The target is a DUF7848 domain-containing protein from Actinomycetes, possibly a single domain of a longer chain. Its binding site is a helical stretch that mixes hydrophobic and charged side chains, flanked by loops.

Target sequence: MLNWTISHDSAPDAPPTRHMFRCLGEDEDGKPCGAEGPVVEDFQEAQCWPFEHLREHQDHRSFAHVAEVPWLMIPEEEPS

Starting antibody Fv: VH: EVQLQQSGPVLVKPGASVKISCKASGYDFTYLHMHWVRQSNGKSLEWIGRIVPMDGATSYKHNFKDKASLTVDKSSSTAYMELHSLTSEDSAVYYCARFIFDYWGQGTTLTVSS VL: QAVVTQESALTTSPGETVTLTCRSSTGAVTTSNMPNWVQEKPDHLFTGLIAGTSFRLPGVPARFSGSLIGDKAALTITGAQTEDEAIYFCALFYNTVDVFGGGTKLTVL

This is the structural model for those sequences.
């Protein structure tokens, strides 16, 4: 019987973690902004885009951080 | 690695127009604003304007509104600044600078000489 | 029309803490002005240091920090090094435009 676990994929060929920020603010008519910054591999770099967006929309102060982190399902099975 | 590569130095006569290029690489050009800034000999930096590559929207400092025209070519990841009706007072080094001024081009020296 | 004012020159020594300031002619500098700090090294080599008052840009040494002090934006170098000898510009945002200060020449002796 296979039992499965899940873990971060730390293999040398794993896809990289990717980061993006999305505006959660609303436009003047109450419509969600939803603007998105670039997807990048460096988290500190991803944090830069909200500063640019805020310059254009000083009332848009709420953001979501969206990350794609590679994960693997690993079978917990007997040695074979 | 982010790079902003500007076109080479320019020598022109008064009254001419010039177009300076800034080719971006190492990031998604369409997502980030591009600023243009000049440095006159012995002077502080002057912000000229910025362009949003996604839709071409521009903002200019008032005194540059009739002097500069900013455009982009998304397919080549290149920003352009055209300068009009040049005078000797426009002689300066012109820079493109990305988004929150984190990366700058190497500068383009403009000399306007009678 | 806004004028942004910086010290014209400051001298410090290696290991010392030095603070550069950035003042607005329109009043107190606030987070709405989104203060930016930029370093110019010889031969027109510009790099960004700080955005949005205190956000240290990727790759910038931890000895650089940004803040608001009183009515001014400030850049503090804690433990200055000889390679920090440069010209430092601040930029303040006013609605849709940026205005640069005159720059501070920092000498490290």
């Amino acid at each position: 019987m296979l039992n499965w676990t899940i873990s971060h994929d730390s293999a040398p060929d794993a896809p990289p973690t990717r980061h993006m920020f999305r505006c959660l603010g609303e436009d003047e008519d109450g419509k969600p902004c939803g603007a998105e910054g670039p997807v990048v591999e460096d988290f500190q770099e991803a944090q830069c885009w909200p500063f640019e967006h805020l310059r254009e929309h000083q009332d848009h102060r709420s953001f979501a951080h969206v990350a794609e982190v590679p994960w693997l399902m690993i079978p917990e099975e007997e040695p074979s | 690695e982010v790079q902003l590569q500007q076109s080479g130095p320019v020598l022109v006569k008064p009254g001419a127009s010039v177009k300076i290029s800034c080719k971006a690489s190492g990031y998604d050009f369409t997502y980030l604003h591009m600023h243009w800034v000049r440095q006159s000999n012995g002077k502080s930096l002057e912000w000229i304007g910025r362009i949003v590559p996604m839709d071409g929207a521009t903002s200019y400092k008032h005194n540059f509104k009739d002097k500069a025209s900013l455009t982009v070519d998304k397919s080549s990841s290149t920003a352009y600044m055209e300068l009009h009706s040049l005078t000797s007072e426009d002689s300066a080094v012109y820079y493109c600078a990305r988004f929150i001024f984190d990366y700058w081009g190497q500068g383009t020296t403009l000399t306007v000489s009678s | 029309q806004a004028v942004v004012t910086q010290e014209s020159a400051l001298t410090t020594s290696p290991g010392e803490t030095v603070t550069l300031t950035c003042r607005s002619s329109t009043g107190a500098v606030t987070t709405s002005n989104m203060p930016n700090w930029v370093q110019e090294k010889p031969d027109h080599l510009f790099t960004g240091l700080i955005a949005g008052t205190s956000f240290r840009l990727p790759g910038v040494p931890a000895r650089f920090s940004g803040s608001l002090i009183g009515d001014k934006a400030a850049l503090t170098i804690t433990g200055a090094q000889t390679e920090d000898e440069a010209i430092y510009f601040c930029a303040l945002f006013y609605n849709t435009v940026d205005v640069f200060g005159g720059g501070t020449k920092l000498t490290v002796l």

Numbering runs sequentially along each chain rather than following an antibody scheme. The helical part of the site spans target Q44 to E56, with E36, G37, P38 and Q58 in the loops. All structures, and all gains, losses or ties in binding, are computed rather than measured. Each variant is built on the current lead, initially the starting design.

Heavy-chain F101→E / light-chain F93→D is a large predicted loss for binding. Originally, F93 rests against target R55 and F101 grazes it, but the variant cannot be placed reliably. Acids might seem natural partners for arginine, yet losing either ring, or partly burying a charge, may outweigh that attraction.

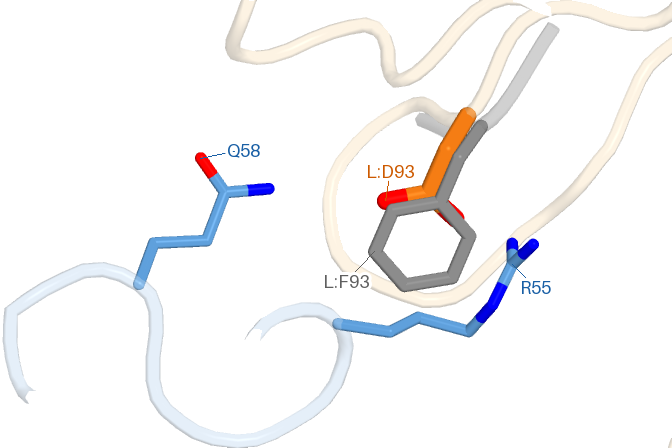
Light-chain F93→D near target R55 and Q58, with the old side chain gray, the new one orange and target residues blue. Only one of the repeated predictions is pictured each time, with dashes for its possible hydrogen bonds; the discussion ignores those that don't recur across predictions.

Light-chain F93→Y is predicted to be indistinguishable from the current lead. Tyrosine keeps the ring against target R55 and adds a hydrogen bond to its backbone, which may only repay the cost of taking the hydroxyl out of water. The swap is not kept.

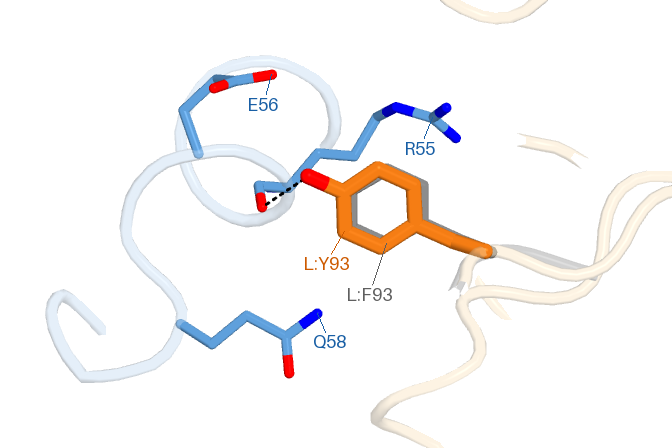
Light-chain F93→Y with target R55, E56 and Q58.

If the binder carries heavy-chain R50→H / R98→Y, it is expected to bind less strongly. R50 forms a salt bridge with target E56, while R98 makes no consistent contact in this design. The variant has no dependable pose. Shorter, mostly neutral histidine would replace that bridge poorly, although either swap could be responsible.

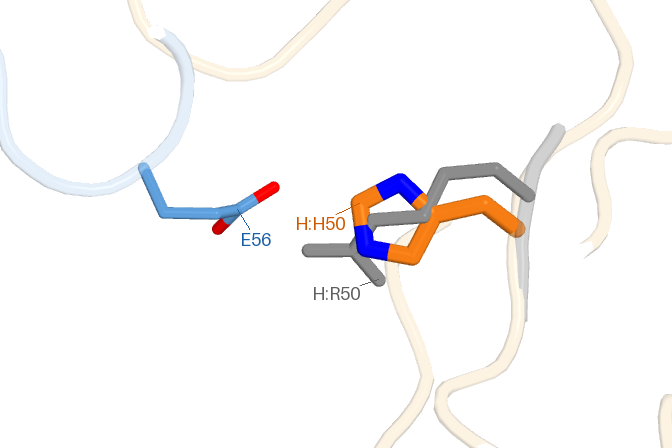
Heavy-chain R50→H with target E56.

Heavy-chain Y31→E / light-chain S32→R leaves predicted binding about where it was. Y31 covers target G37 and P38, whereas glutamate touches only P38. Arginine keeps the backbone hydrogen bond from position 32 to target Q58 but loses serine's additional one. Heavy-chain I100 gains contact with target F51 and E52, perhaps compensating. The lead is unchanged.

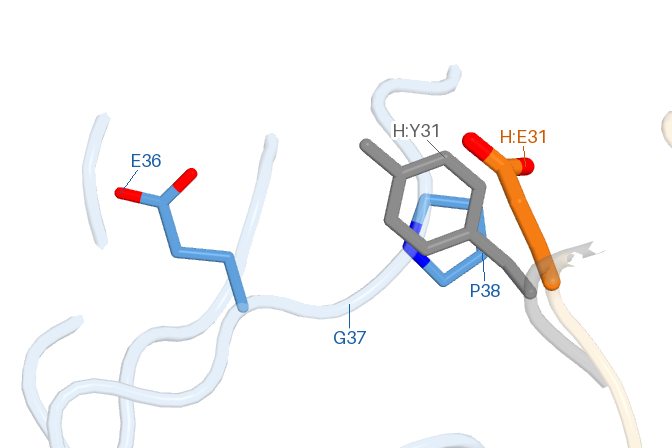
Heavy-chain Y31→E with target E36, G37 and P38.

With heavy-chain H33→I in place, the target is predicted to be engaged worse than by the current lead. H33 lies against target E52 and E56, with a backbone hydrogen bond to E52. The isoleucine variant gives no reliable pose, plausibly because a branched hydrocarbon suits these acids less than a polar ring does.

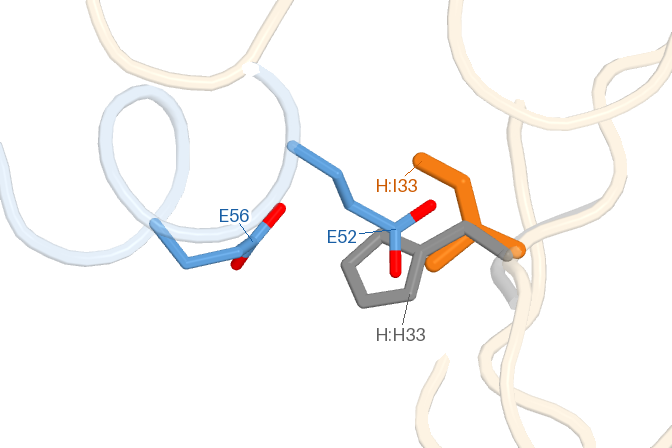
Heavy-chain H33→I with target E52 and E56.

Heavy-chain I100→L / light-chain G52→K is a large loss in modelled binding. In the lead, I100 touches target C48 and G52 sits at the edge of target F51. The variant's placement is uncertain. A long, charged lysine may not fit where glycine was, but the swaps are not separated here.

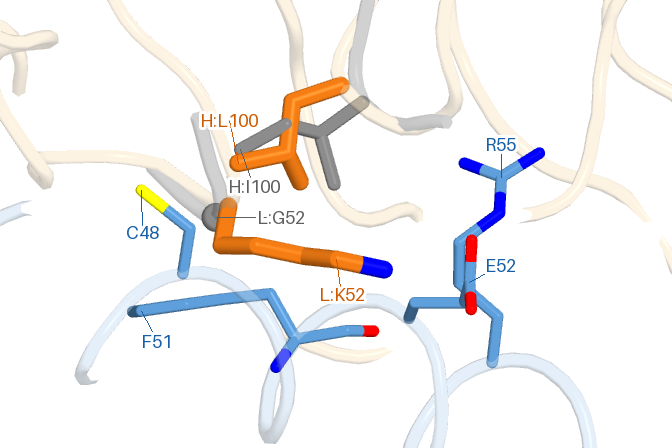
Light-chain G52→K and heavy-chain I100→L, laid onto the earlier design's pose, with target C48, F51, E52 and R55.

Heavy-chain F99→N / I100→L is predicted to bind more tightly and becomes the current lead. F99 spans target C48, W49 and E52, while the smaller, polar asparagine touches only E52. Leucine extends position 100's contact from C48 to F51 and E52. The pair may let this loop fit the helix better, though neither swap can take sole credit. Leucine's presence here also points to lysine as the likelier problem in the preceding variant.

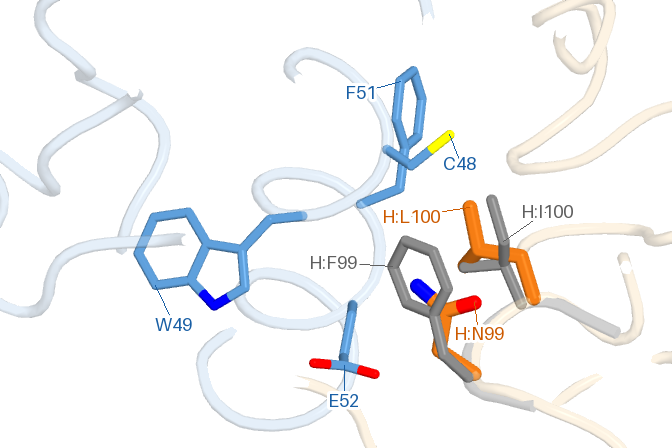
Heavy-chain F99→N and I100→L with target C48, W49, F51 and E52.

If heavy-chain R50→L is introduced, the binder is expected to hold the target far less strongly. Leucine cannot form the salt bridge to target E56, and no trustworthy pose emerges. This single swap supports the inference that R50's long, positive side chain anchors the interface.

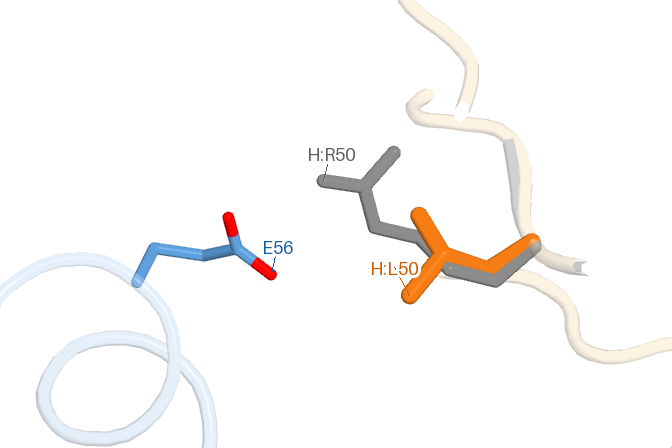
Heavy-chain R50→L, laid onto the earlier design's pose, with target E56.

Heavy-chain Y31→H / light-chain L57→F barely moves predicted binding. Histidine covers target G37 and P38 as tyrosine does. L57 brushes target Q44 and C48, whereas phenylalanine settles against C48. In the heavy chain, L32 gains target W49, but N99 loses E52 and L100 loses C48. These shifts appear to cancel, and neither swap is retained.

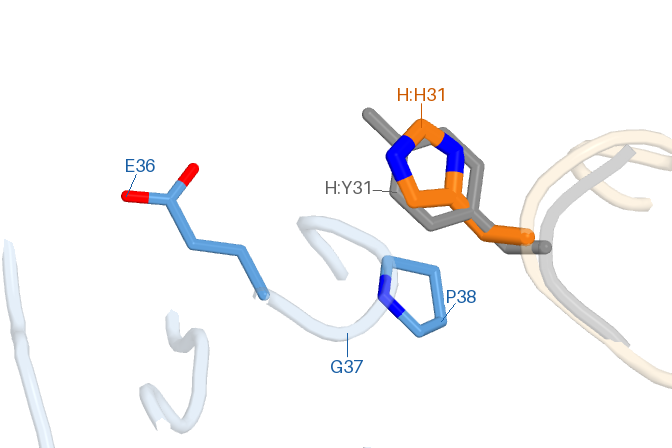
Heavy-chain Y31→H with target E36, G37 and P38.

With light-chain F93→Y in place, now on the N99/L100 background, the target is predicted to be engaged about as well as by the current lead. The ring again meets target R55, and the added hydrogen bond to its backbone brings no evident benefit. Phenylalanine stays.

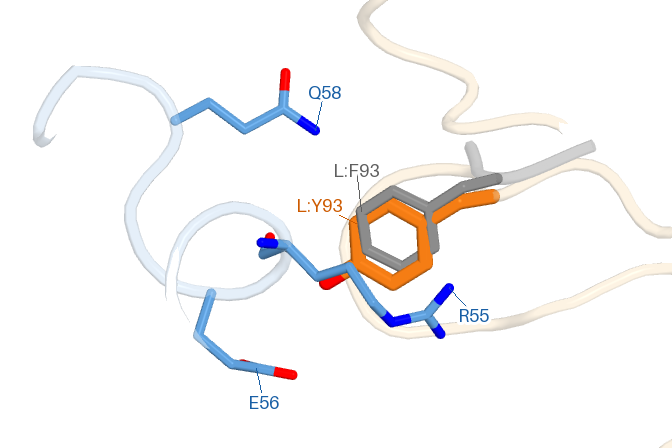
Light-chain F93→Y on the updated lead, with target R55, E56 and Q58.

Light-chain M34→F is a predicted gain for binding and is carried forward. Methionine touches target F51, L54 and R55. Phenylalanine keeps F51 and R55, while heavy-chain L32 picks up target W49. A rigid ring probably complements the neighbouring aromatic and arginine side chains better than flexible methionine does.

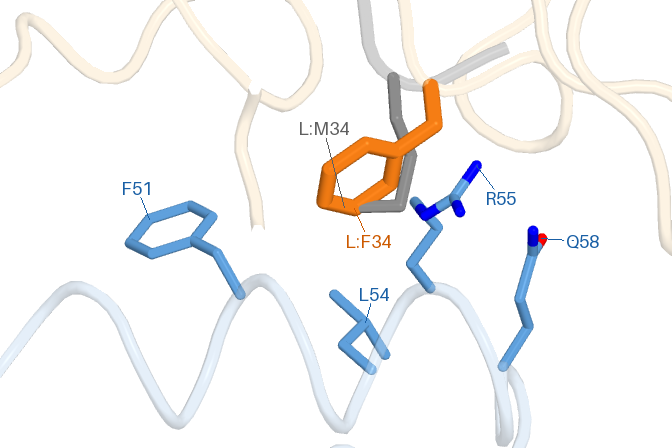
Light-chain M34→F with target F51, L54, R55 and Q58.

Light-chain F34→W is predicted to bind more loosely than the current lead. Tryptophan reaches target L54 as well as F51 and R55. In the heavy chain, N99 gains a hydrogen bond to target E52, while L32 loses P38. These contacts do not readily explain the decline, but the larger ring may strain the fit.

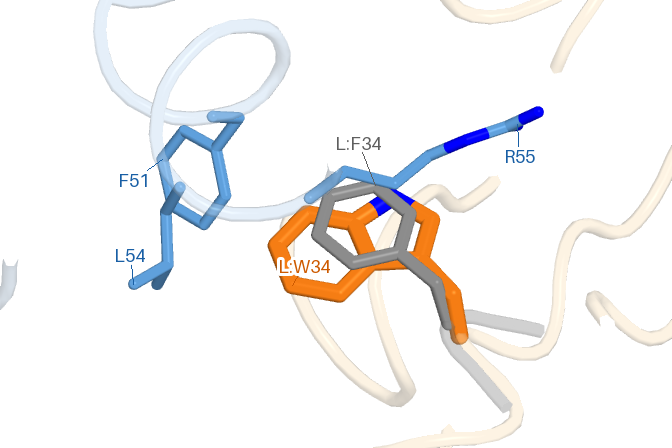
Light-chain F34→W with target F51, L54 and R55.

If the binder carries heavy-chain D102→S, it is expected to bind more strongly, and this variant becomes the current lead. Neither residue contacts the target consistently. Heavy-chain N99 gains a hydrogen bond to the backbone of target C48, while Y31 loses target E36 and L32 loses P38. The benefit is probably indirect, through reshaping the loop or removing negative charge near an acidic surface.

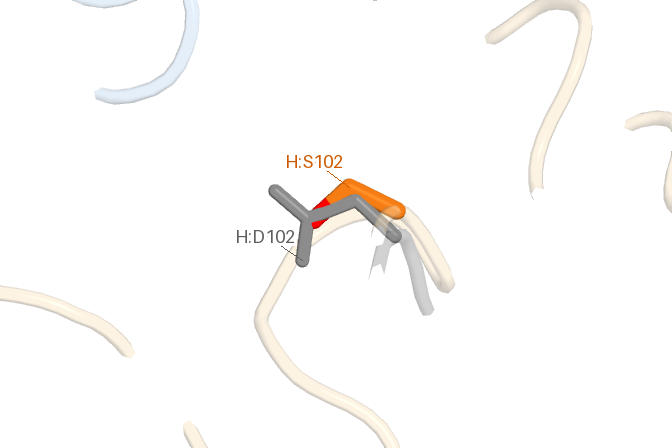
Heavy-chain D102→S, with no target residue close enough to be drawn.

Heavy-chain R98→K pushes predicted binding downward. In the current lead, R98 forms a salt bridge with target E45, which lysine does not maintain. The hydrogen bond from heavy-chain N99 to C48 also disappears, although Y31 and L32 regain target E36 and P38. Charge alone seems insufficient, suggesting that arginine's reach and broad hydrogen-bonding group matter.

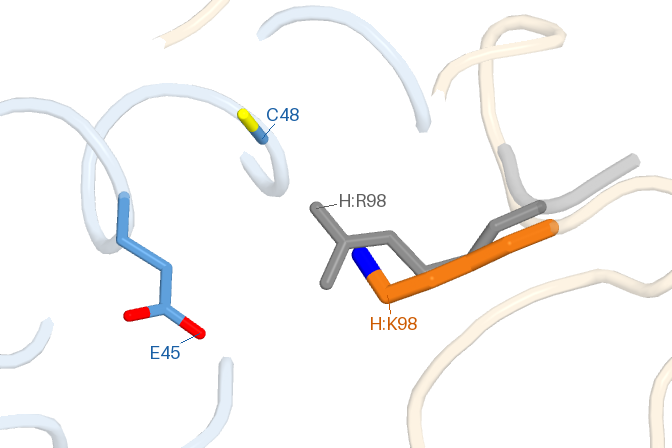
Heavy-chain R98→K with target E45 and C48.

With heavy-chain Y27→K / L100→I in place, the target is predicted to be engaged far worse than by the current lead. Y27 skims target E45, but lysine makes no lasting contact. Isoleucine keeps target C48 and E52, adding a backbone hydrogen bond to E52, but loses F51. The R98 salt bridge and N99's contacts vanish, and heavy-chain D28 moves against target P38 and close to the like-charged E45. This rearrangement plausibly explains the loss, though either swap could drive it.

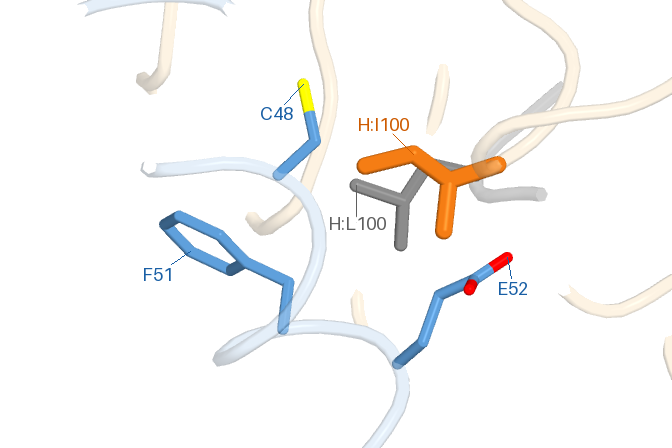
Heavy-chain L100→I with target C48, F51 and E52.

The best design combines heavy-chain F99→N / I100→L / D102→S with light-chain M34→F. It is predicted to bind far better than the starting design, with moderate confidence in the modelled interface.

Final sequence: VH: EVQLQQSGPVLVKPGASVKISCKASGYDFTYLHMHWVRQSNGKSLEWIGRIVPMDGATSYKHNFKDKASLTVDKSSSTAYMELHSLTSEDSAVYYCARNLFSYWGQGTTLTVSS VL: QAVVTQESALTTSPGETVTLTCRSSTGAVTTSNFPNWVQEKPDHLFTGLIAGTSFRLPGVPARFSGSLIGDKAALTITGAQTEDEAIYFCALFYNTVDVFGGGTKLTVL

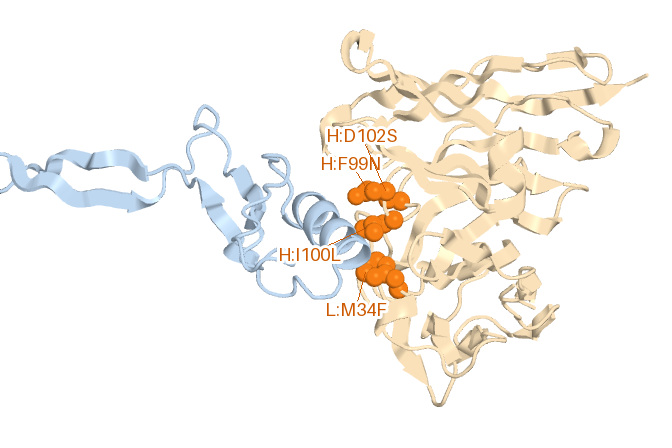
The final complex, with the target pale blue, the binder pale orange and side chains that differ from the start shown as orange spheres.

The predictions favor a binder that covers the helix's hydrophobic patch and pairs with the charges around it. Heavy-chain arginines at 50 and 98 meet target E56 and E45, and histidine at 33 lies against E52 and E56. Heavy-chain N99 and L100 work as a polar and aliphatic pair over C48, F51 and E52, with neutral serine preferred to aspartate at 102. In the light chain, phenylalanine suits position 34 against F51, L54 and R55, while F93 (or tyrosine) and D98 also engage R55. Light-chain F55, R56 and P58 cover the Q44 end of the helix, although they were not varied.

Heavy-chain 31 and light-chain 32 and 57 appear more tolerant. The predictions disfavor aliphatic replacements at heavy-chain 33 or 50, lysine at heavy-chain 98 and tryptophan at light-chain 34. On evidence from paired swaps only, they also caution against acids at heavy-chain 101 and light-chain 93, and lysine at light-chain 52 or heavy-chain 27.